Side-chain changes in a nanobody directed at a Sel1 repeat protein

The target was a Sel1 repeat family protein from a Hyphomicrobiales bacterium: MHNLAVGASARDDGKADYALASKWYQEAASYGLADSQFNLGILSEHGLGVPTNLAEAYKWFALAAKNGDQEAAKRRELVKLEARSYRACRGRRGRQGLEG

The starting binder was a 122-residue nanobody (VHH): QVQLQESGGGLVQAGGSLRLSCAASGNTFSILLTGWYRQAPGKEREFVASININGRTYYADSVKGRFTISRDNAKNTVYLQMNSLKPEDTAVYYCAVLVMKGDPGYRGRYYWGQGTQVTVSS

A model of the two together, with the target as the first chain:
């Protein structure tokens, strides 16, 4: 793994590059690492370095929960409730947007 | 580690206002997001509002236009200004912060306050 992108995301000036961090977490998540899956859920839920996508966040938290992450199960439920409110507000795509 | 101290709850009549505060101490540099959640008796904890490190704010539909979240970086404090309060806003309000670092293997963590009671009488 290339440590330069991780080093840049760990800078103490608050300018972490979450787009680069997302790439590293996606690689680790493909190997089933629950912590990386949890972190991808966070990035997707809050739009950090990637577009906000509550359906994607739900999927990552569900995967992390399957791999034993109890906090991810709690986040999954919170995001599910948030996604329902979002779909109600957005109308035209809400019923098809969450297929978890 | 991050410690949170909530304040500002209380009893208020419908239509009134309250301002909640969440003061953070410890390693606050790594806080990416501060949020408010609430839990009424017999209900699940629900999202109320959040403000991220870039200053963007998000609100639940039920509070939009009535609640305003803001941050004072000099005091490491996040505020929730609650106007036009309704009996349905009665709940324990929790402050939560998301701490995340980009280090390989660092798992994001949520820290929670102990909650402050808001009671809105009609």
């Amino acid at each position: 793994m290339h440590n330069l992108a991780v080093g840049a995301s760990a800078r103490d000036d608050g300018k972490a590059d979450y787009a680069l961090a997302s790439k590293w977490y996606q690689e680790a998540a493909s190997y089933g690492l629950a912590d990386s899956q949890f972190n991808l859920g966070i990035l997707s839920e809050h739009g950090l370095g990637v577009p906000t996508n509550l359906a994607e966040a739900y999927k990552w938290f569900a995967l992390a929960a399957k791999n034993g992450d109890q906090e991810a199960a709690k986040r999954r439920e919170l995001v599910k409730l948030e996604a329902r409110s979002y779909r109600a507000c957005r109308g035209r795509r809400g019923r098809q947007g969450l297929e978890g | 580690q991050v410690q949170l101290q909530e304040s500002g709850g209380g009893l208020v009549q419908a239509g009134g206002s309250l301002r909640l505060s969440c003061a953070a101490s410890g390693n606050t540099f790594s806080i990416l997001l501060t949020g408010w959640y609430r839990q009424a008796p017999g209900k699940e904890r629900e999202f109320v509002a959040s403000i991220n490190i870039n200053g963007r704010t998000y609100y639940a539909d039920s509070v939009k236009g009535r609640f305003t979240i803001s941050r004072d970086n000099a005091k490491n404090t996040v505020y929730l200004q609650m106007n036009s309060l309704k009996p349905e806003d009665t709940a324990v309000y929790y402050c939560a912060v998301l701490v995340m670092k980009g280090d390989p293997g660092y798992r994001g963590r949520y820290y929670w306050g102990q909650g402050t009671q808001v009671t809105v009488s009609s």

The site lay mainly on target helices and combined aromatic and aliphatic residues (Y18, Y25, F38, I42, L78) with polar and charged ones (N39, E45, H46, R75, E82). All structures and binding effects were predicted computationally, and none was measured. Numbering is sequential along each chain and follows no antibody scheme. Each design changed the binder and was compared with the reference, the best design up to that point. The first reference was the starting nanobody, which could not be placed reliably on the target.

In the design with Y58->W in CDR2 and Y106->L and R107->Q in CDR3, the predicted interaction was weakened. Neither it nor the reference had a dependable pose, so contacts could not explain the loss.

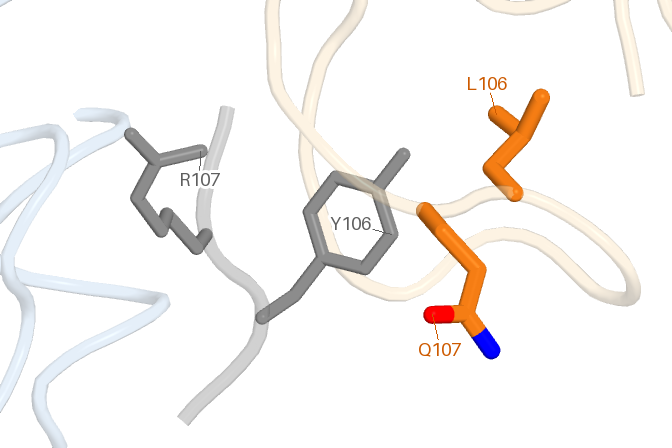
R107->Q and Y106->L, with the old binder overlaid on the new pose, old side chains gray and new ones orange; target residues, blue in close-ups, are too distant to appear. Throughout, dashed lines are the polar contacts of just the one model drawn; a bond that most other predictions lack is treated as absent in the text.

When L33->V in CDR1 and L98->Y and G108->I in CDR3 were introduced, predicted binding was essentially unchanged. The binding mode remained uncertain, and the changes were not kept.

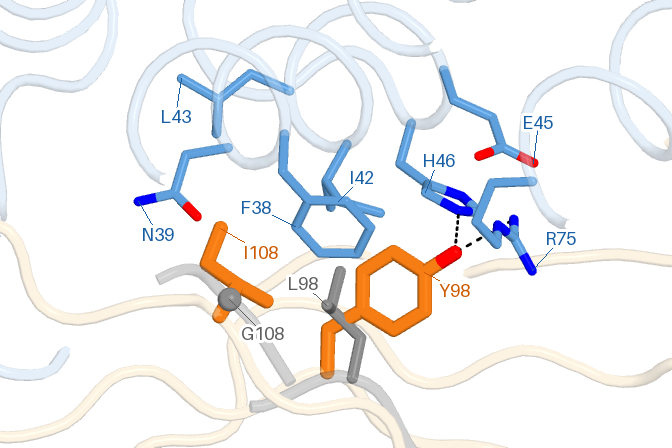
G108->I and L98->Y near target F38, N39, I42, H46 and R75.

Combining F29->D and L33->R in CDR1 with M100->I in CDR3 gave a predicted impairment. Two hydrophobic side chains became charged, but no trustworthy pose showed whether that mattered.

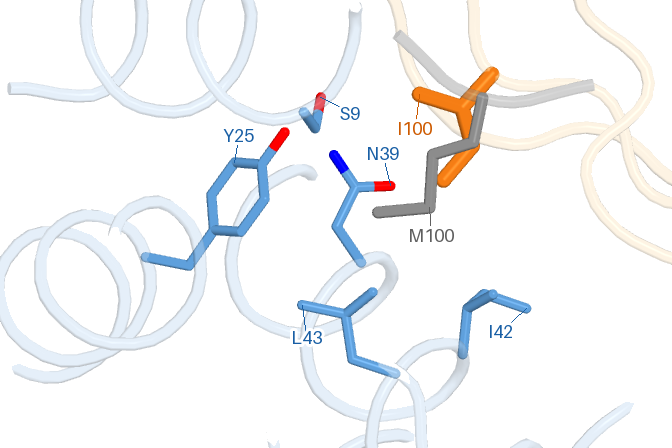
M100->I with target S9, Y25, N39, I42 and L43.

The design carrying G105->R, R107->F and G108->I was expected to associate less readily than the reference. Replacing two glycines may have restricted CDR3, although the complex was too uncertain to tell.

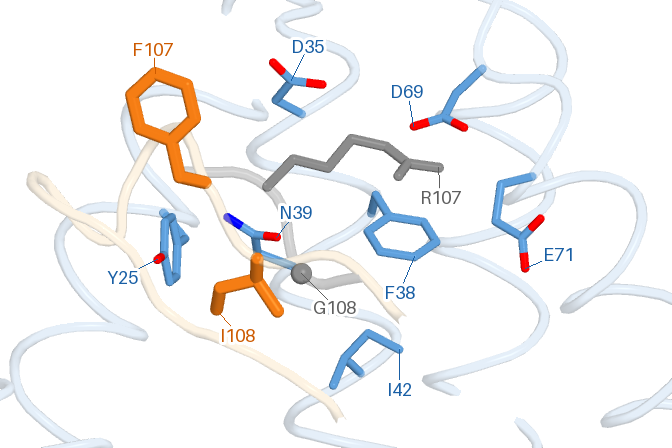
R107->F and G108->I near target D35, F38, N39 and D69.

With L32->D in CDR1 and P104->T and Y110->K in CDR3, computed affinity decreased. Charges replaced an aliphatic and an aromatic side chain, and again there were no reliable contacts to interpret.

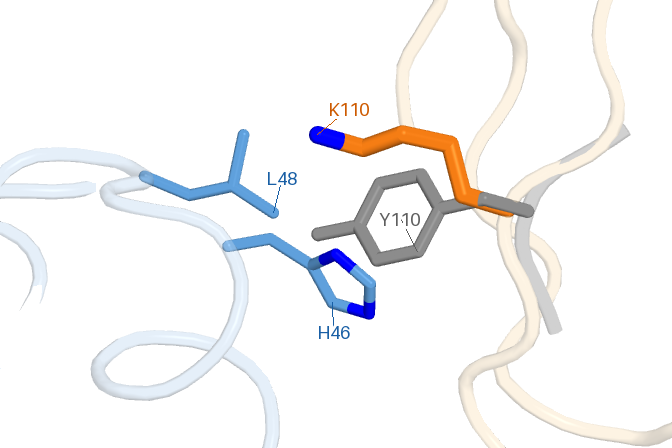
Y110->K beside target H46 and L48, with the old binder overlaid on the new pose.

The set L32->F, R107->Y and G108->N was predicted to be unfavorable for binding. It added aromatic rings to CDR1 and CDR3 without establishing a clear binding mode.

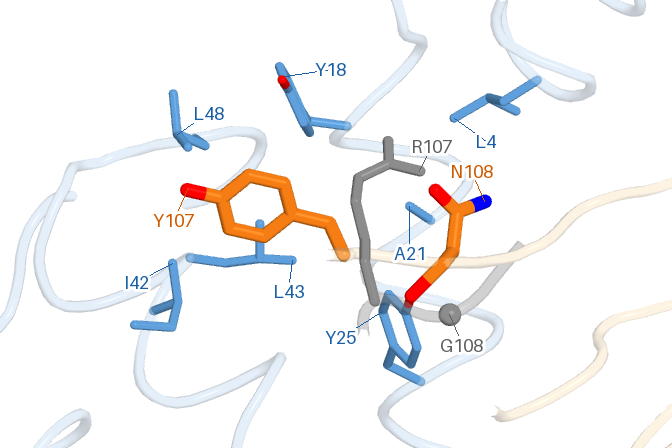
R107->Y and G108->N near target Y18, Y25, I42 and L43, with the old binder overlaid on the new pose.

In the G102->R, G105->D and R107->N design, the modelled interaction was weakened. These changes redistributed charge along CDR3, but the pose stayed unresolved and the cause unknown.

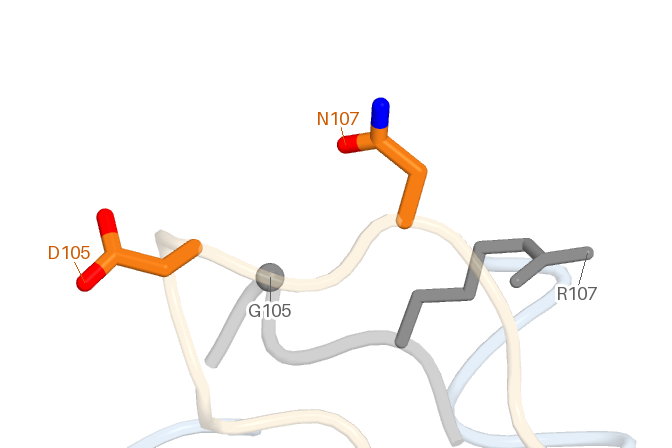
R107->N and G105->D, with the old binder overlaid on the new pose and no target residue in range.

When L98->I, G108->M and Y110->F were introduced into CDR3, predicted binding declined. The more hydrophobic loop had no well-defined place on the target, and the starting nanobody remained the reference.

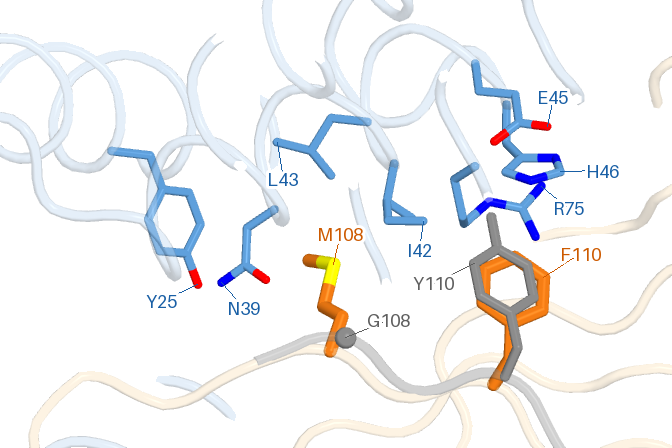
Y110->F and G108->M near target N39, I42, H46 and R75.

Together, L32->I, Y58->R and R107->K gave a predicted improvement. A credible pose emerged, with I32 of CDR1 against target Y18. In CDR2, R58 formed a salt bridge with target E82 and a hydrogen bond to the backbone of target E45. In CDR3, K107 lay against target D35 and F38 and paired with target D69. Matching two separate acidic patches plausibly helped orient the binder, although no change was isolated and position 107 had already been basic. This design became the reference.

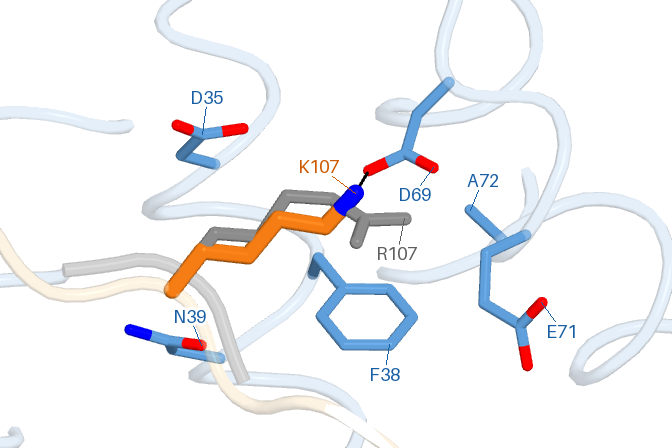
R107->K among target D35, F38, N39, D69 and E71.

The design with S50->T in CDR2 and P104->V and Y110->R in CDR3 was expected to associate less readily. In the reference, S50 only grazed target H46 and P104 rested on target W24, whereas Y110 lay against target F38, I42 and R75 and hydrogen-bonded to target H46 and R75. The new design had no reliable pose. Losing the ring and placing a positive charge near target R75 was a plausible cause, though untested on its own.

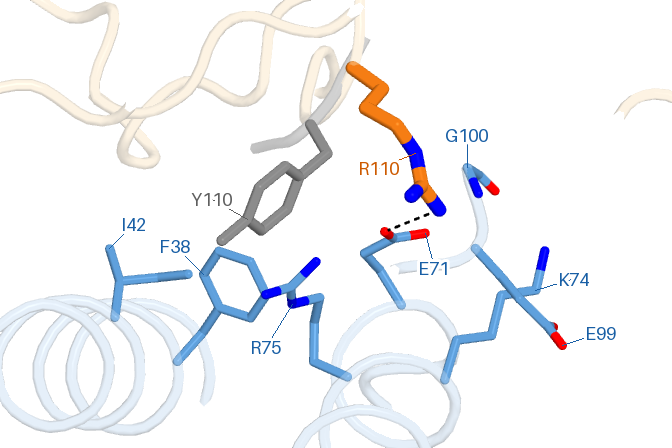
Y110->R near target F38, I42, E71, K74 and R75.

With F29->D, G102->L and G108->A, computed affinity increased. G102 in CDR3 had only brushed target A16, A21 and Y25. L102 packed against these and target S9 and Y18, and its backbone hydrogen-bonded to S9. A108 kept the backbone hydrogen bond to target N39 and added contact with target F38, while position 29 made no lasting contact in either form. The gain probably reflected better coverage of nonpolar surface by CDR3. All three changes entered the reference.

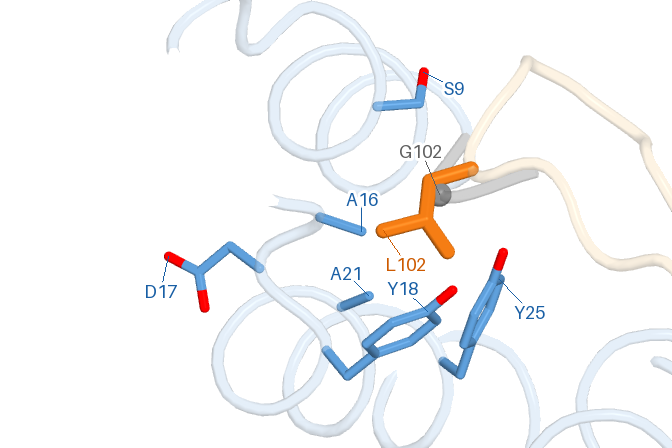
G102->L among target S9, A16, Y18, A21 and Y25.

The single change T57->I was predicted to be neutral for binding. Neither side chain at this CDR2 position engaged the target consistently, and threonine was retained.

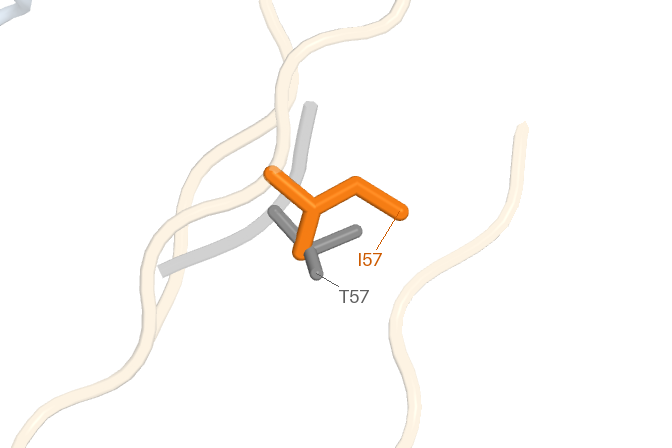
T57->I, with no target residue near enough to be drawn.

In the L102->I, Y106->V and Y110->H design, the predicted interaction was preserved. I102 retained only target Y18 and A21, V106 kept the backbone hydrogen bond to target N39, and H110 engaged target E71 in place of I42, H46 and R75. The pose shifted, bringing hydrogen bonds from binder N52, N54 and R56 to target E45 or H46 but breaking the framework contacts of Y37, F47 and D61. Gains and losses apparently balanced, and the reference stood.

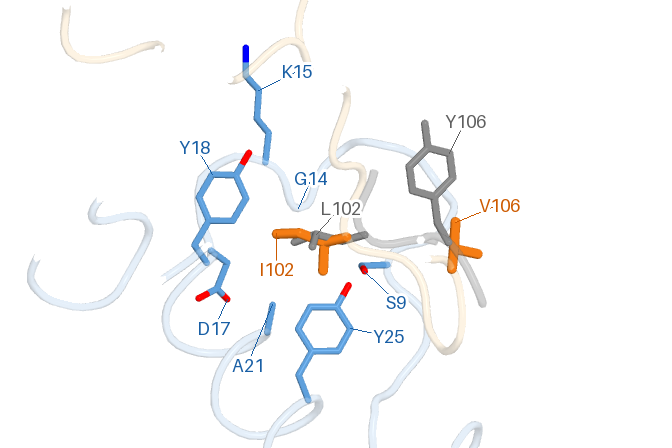
L102->I and Y106->V near target S9, Y18, A21 and Y25.

When I32->L, P104->V and K107->L were introduced, predicted binding was greatly weakened. Previously, I32 had met target Y18, P104 had skimmed target V6, and K107 had paired with target D69; now the binder could not be placed reliably. Leucine cannot form that salt bridge and would probably suit the acidic surroundings poorly, though the other changes may have contributed.

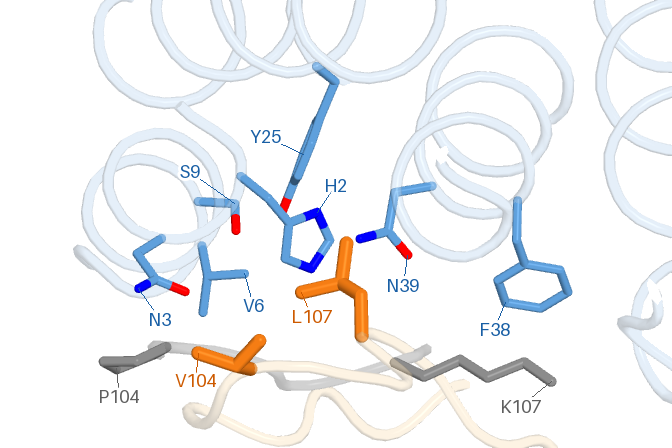
K107->L and P104->V near target N3, V6, F38 and N39.

The combination I32->L, K107->H and A108->F gave a large predicted impairment. The defined pose was again lost. Histidine, shorter and mostly uncharged, was probably a poor partner for target D69, and phenylalanine may have been too large for the space alanine occupied beside target F38. Because I32->L also appeared in the preceding design, disturbed packing on target Y18 could not be excluded.

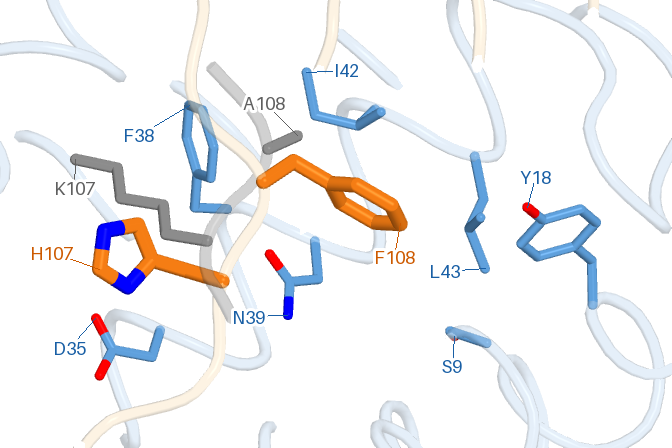
A108->F and K107->H near target D35, F38, N39 and I42.

The design carrying L102->I, Y106->R and Y110->G was expected to associate less readily than the reference. I102 lost target S9 and Y25, R106 kept the backbone bond to target N39, and G110 retained none of the tyrosine's contacts. In the shifted pose, binder M100 reached target I42, but binder Y37, F47 and D61 disengaged. Since L102->I had been tolerated alongside H110, the missing side chain at 110 or the new arginine may have made the difference.

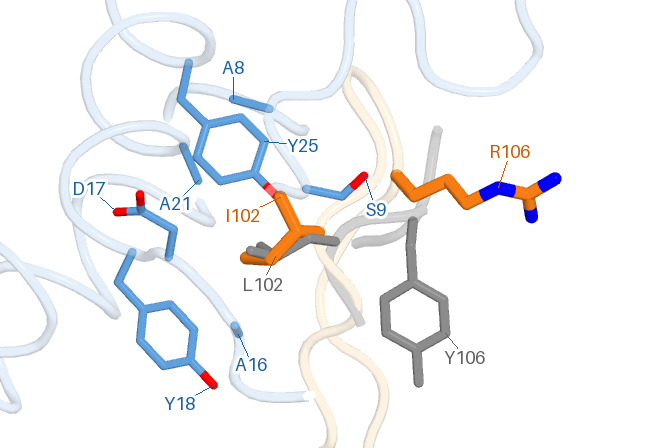
L102->I and Y106->R near target S9, A16, Y18, A21 and Y25.

With N52->L in CDR2, computed affinity increased greatly. N52 had lacked a stable contact, whereas L52 packed against target L48, and binder R56 gained a hydrogen bond to the backbone of target H46. The gain belonged to this one change, which probably covered an exposed hydrophobic side chain and settled CDR2 against the target loop. It was carried forward.

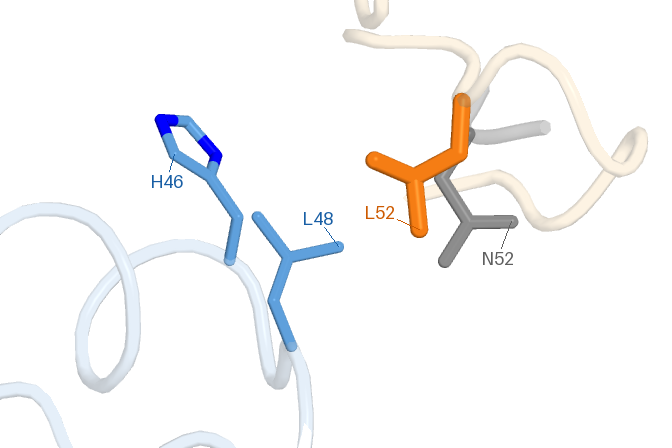
N52->L beside target H46 and L48.

That design was the best overall, combining F29->D, L32->I, N52->L, Y58->R, G102->L, R107->K and G108->A: QVQLQESGGGLVQAGGSLRLSCAASGNTDSIILTGWYRQAPGKEREFVASILINGRTRYADSVKGRFTISRDNAKNTVYLQMNSLKPEDTAVYYCAVLVMKLDPGYKARYYWGQGTQVTVSS

It was predicted to bind far better than the starting nanobody, although confidence in its interface was only moderate.

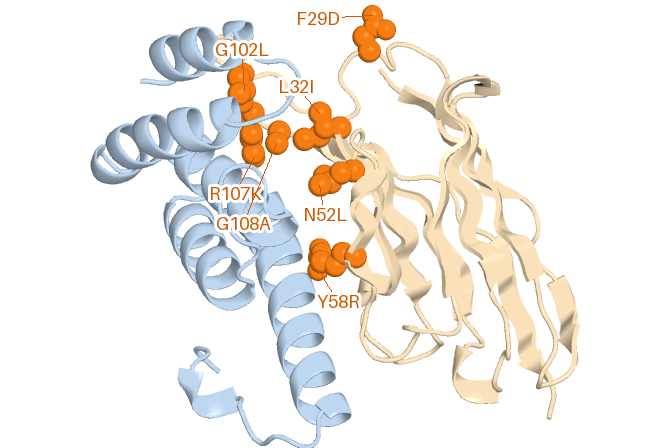
The final complex, with the target pale blue, the binder pale orange and side chains that differ from the start as orange spheres.

Overall, the predictions favored aliphatic side chains on the target's nonpolar patches and basic ones at its acidic patches. The best-supported choice was leucine at binder position 52, against target L48. Grouped changes supported L102 against target Y18, A21 and Y25, I32 against target Y18, a small residue at 108 beside target F38, K107 at target D69, and R58, which finally bridged target E45 and E82. Binder Y110 supplied both packing and hydrogen bonds around target I42, H46 and R75, with L98 and M100 covering target I42 and L43. Framework residues Y37, R45, E46, F47 and D61 extended the interface along the target helix from R75 to C89, whereas binder positions 29 and 57 lay outside it. The predictions disfavored combinations that removed the positive charge at 107, placed phenylalanine at 108, or put glycine or a basic residue at 110.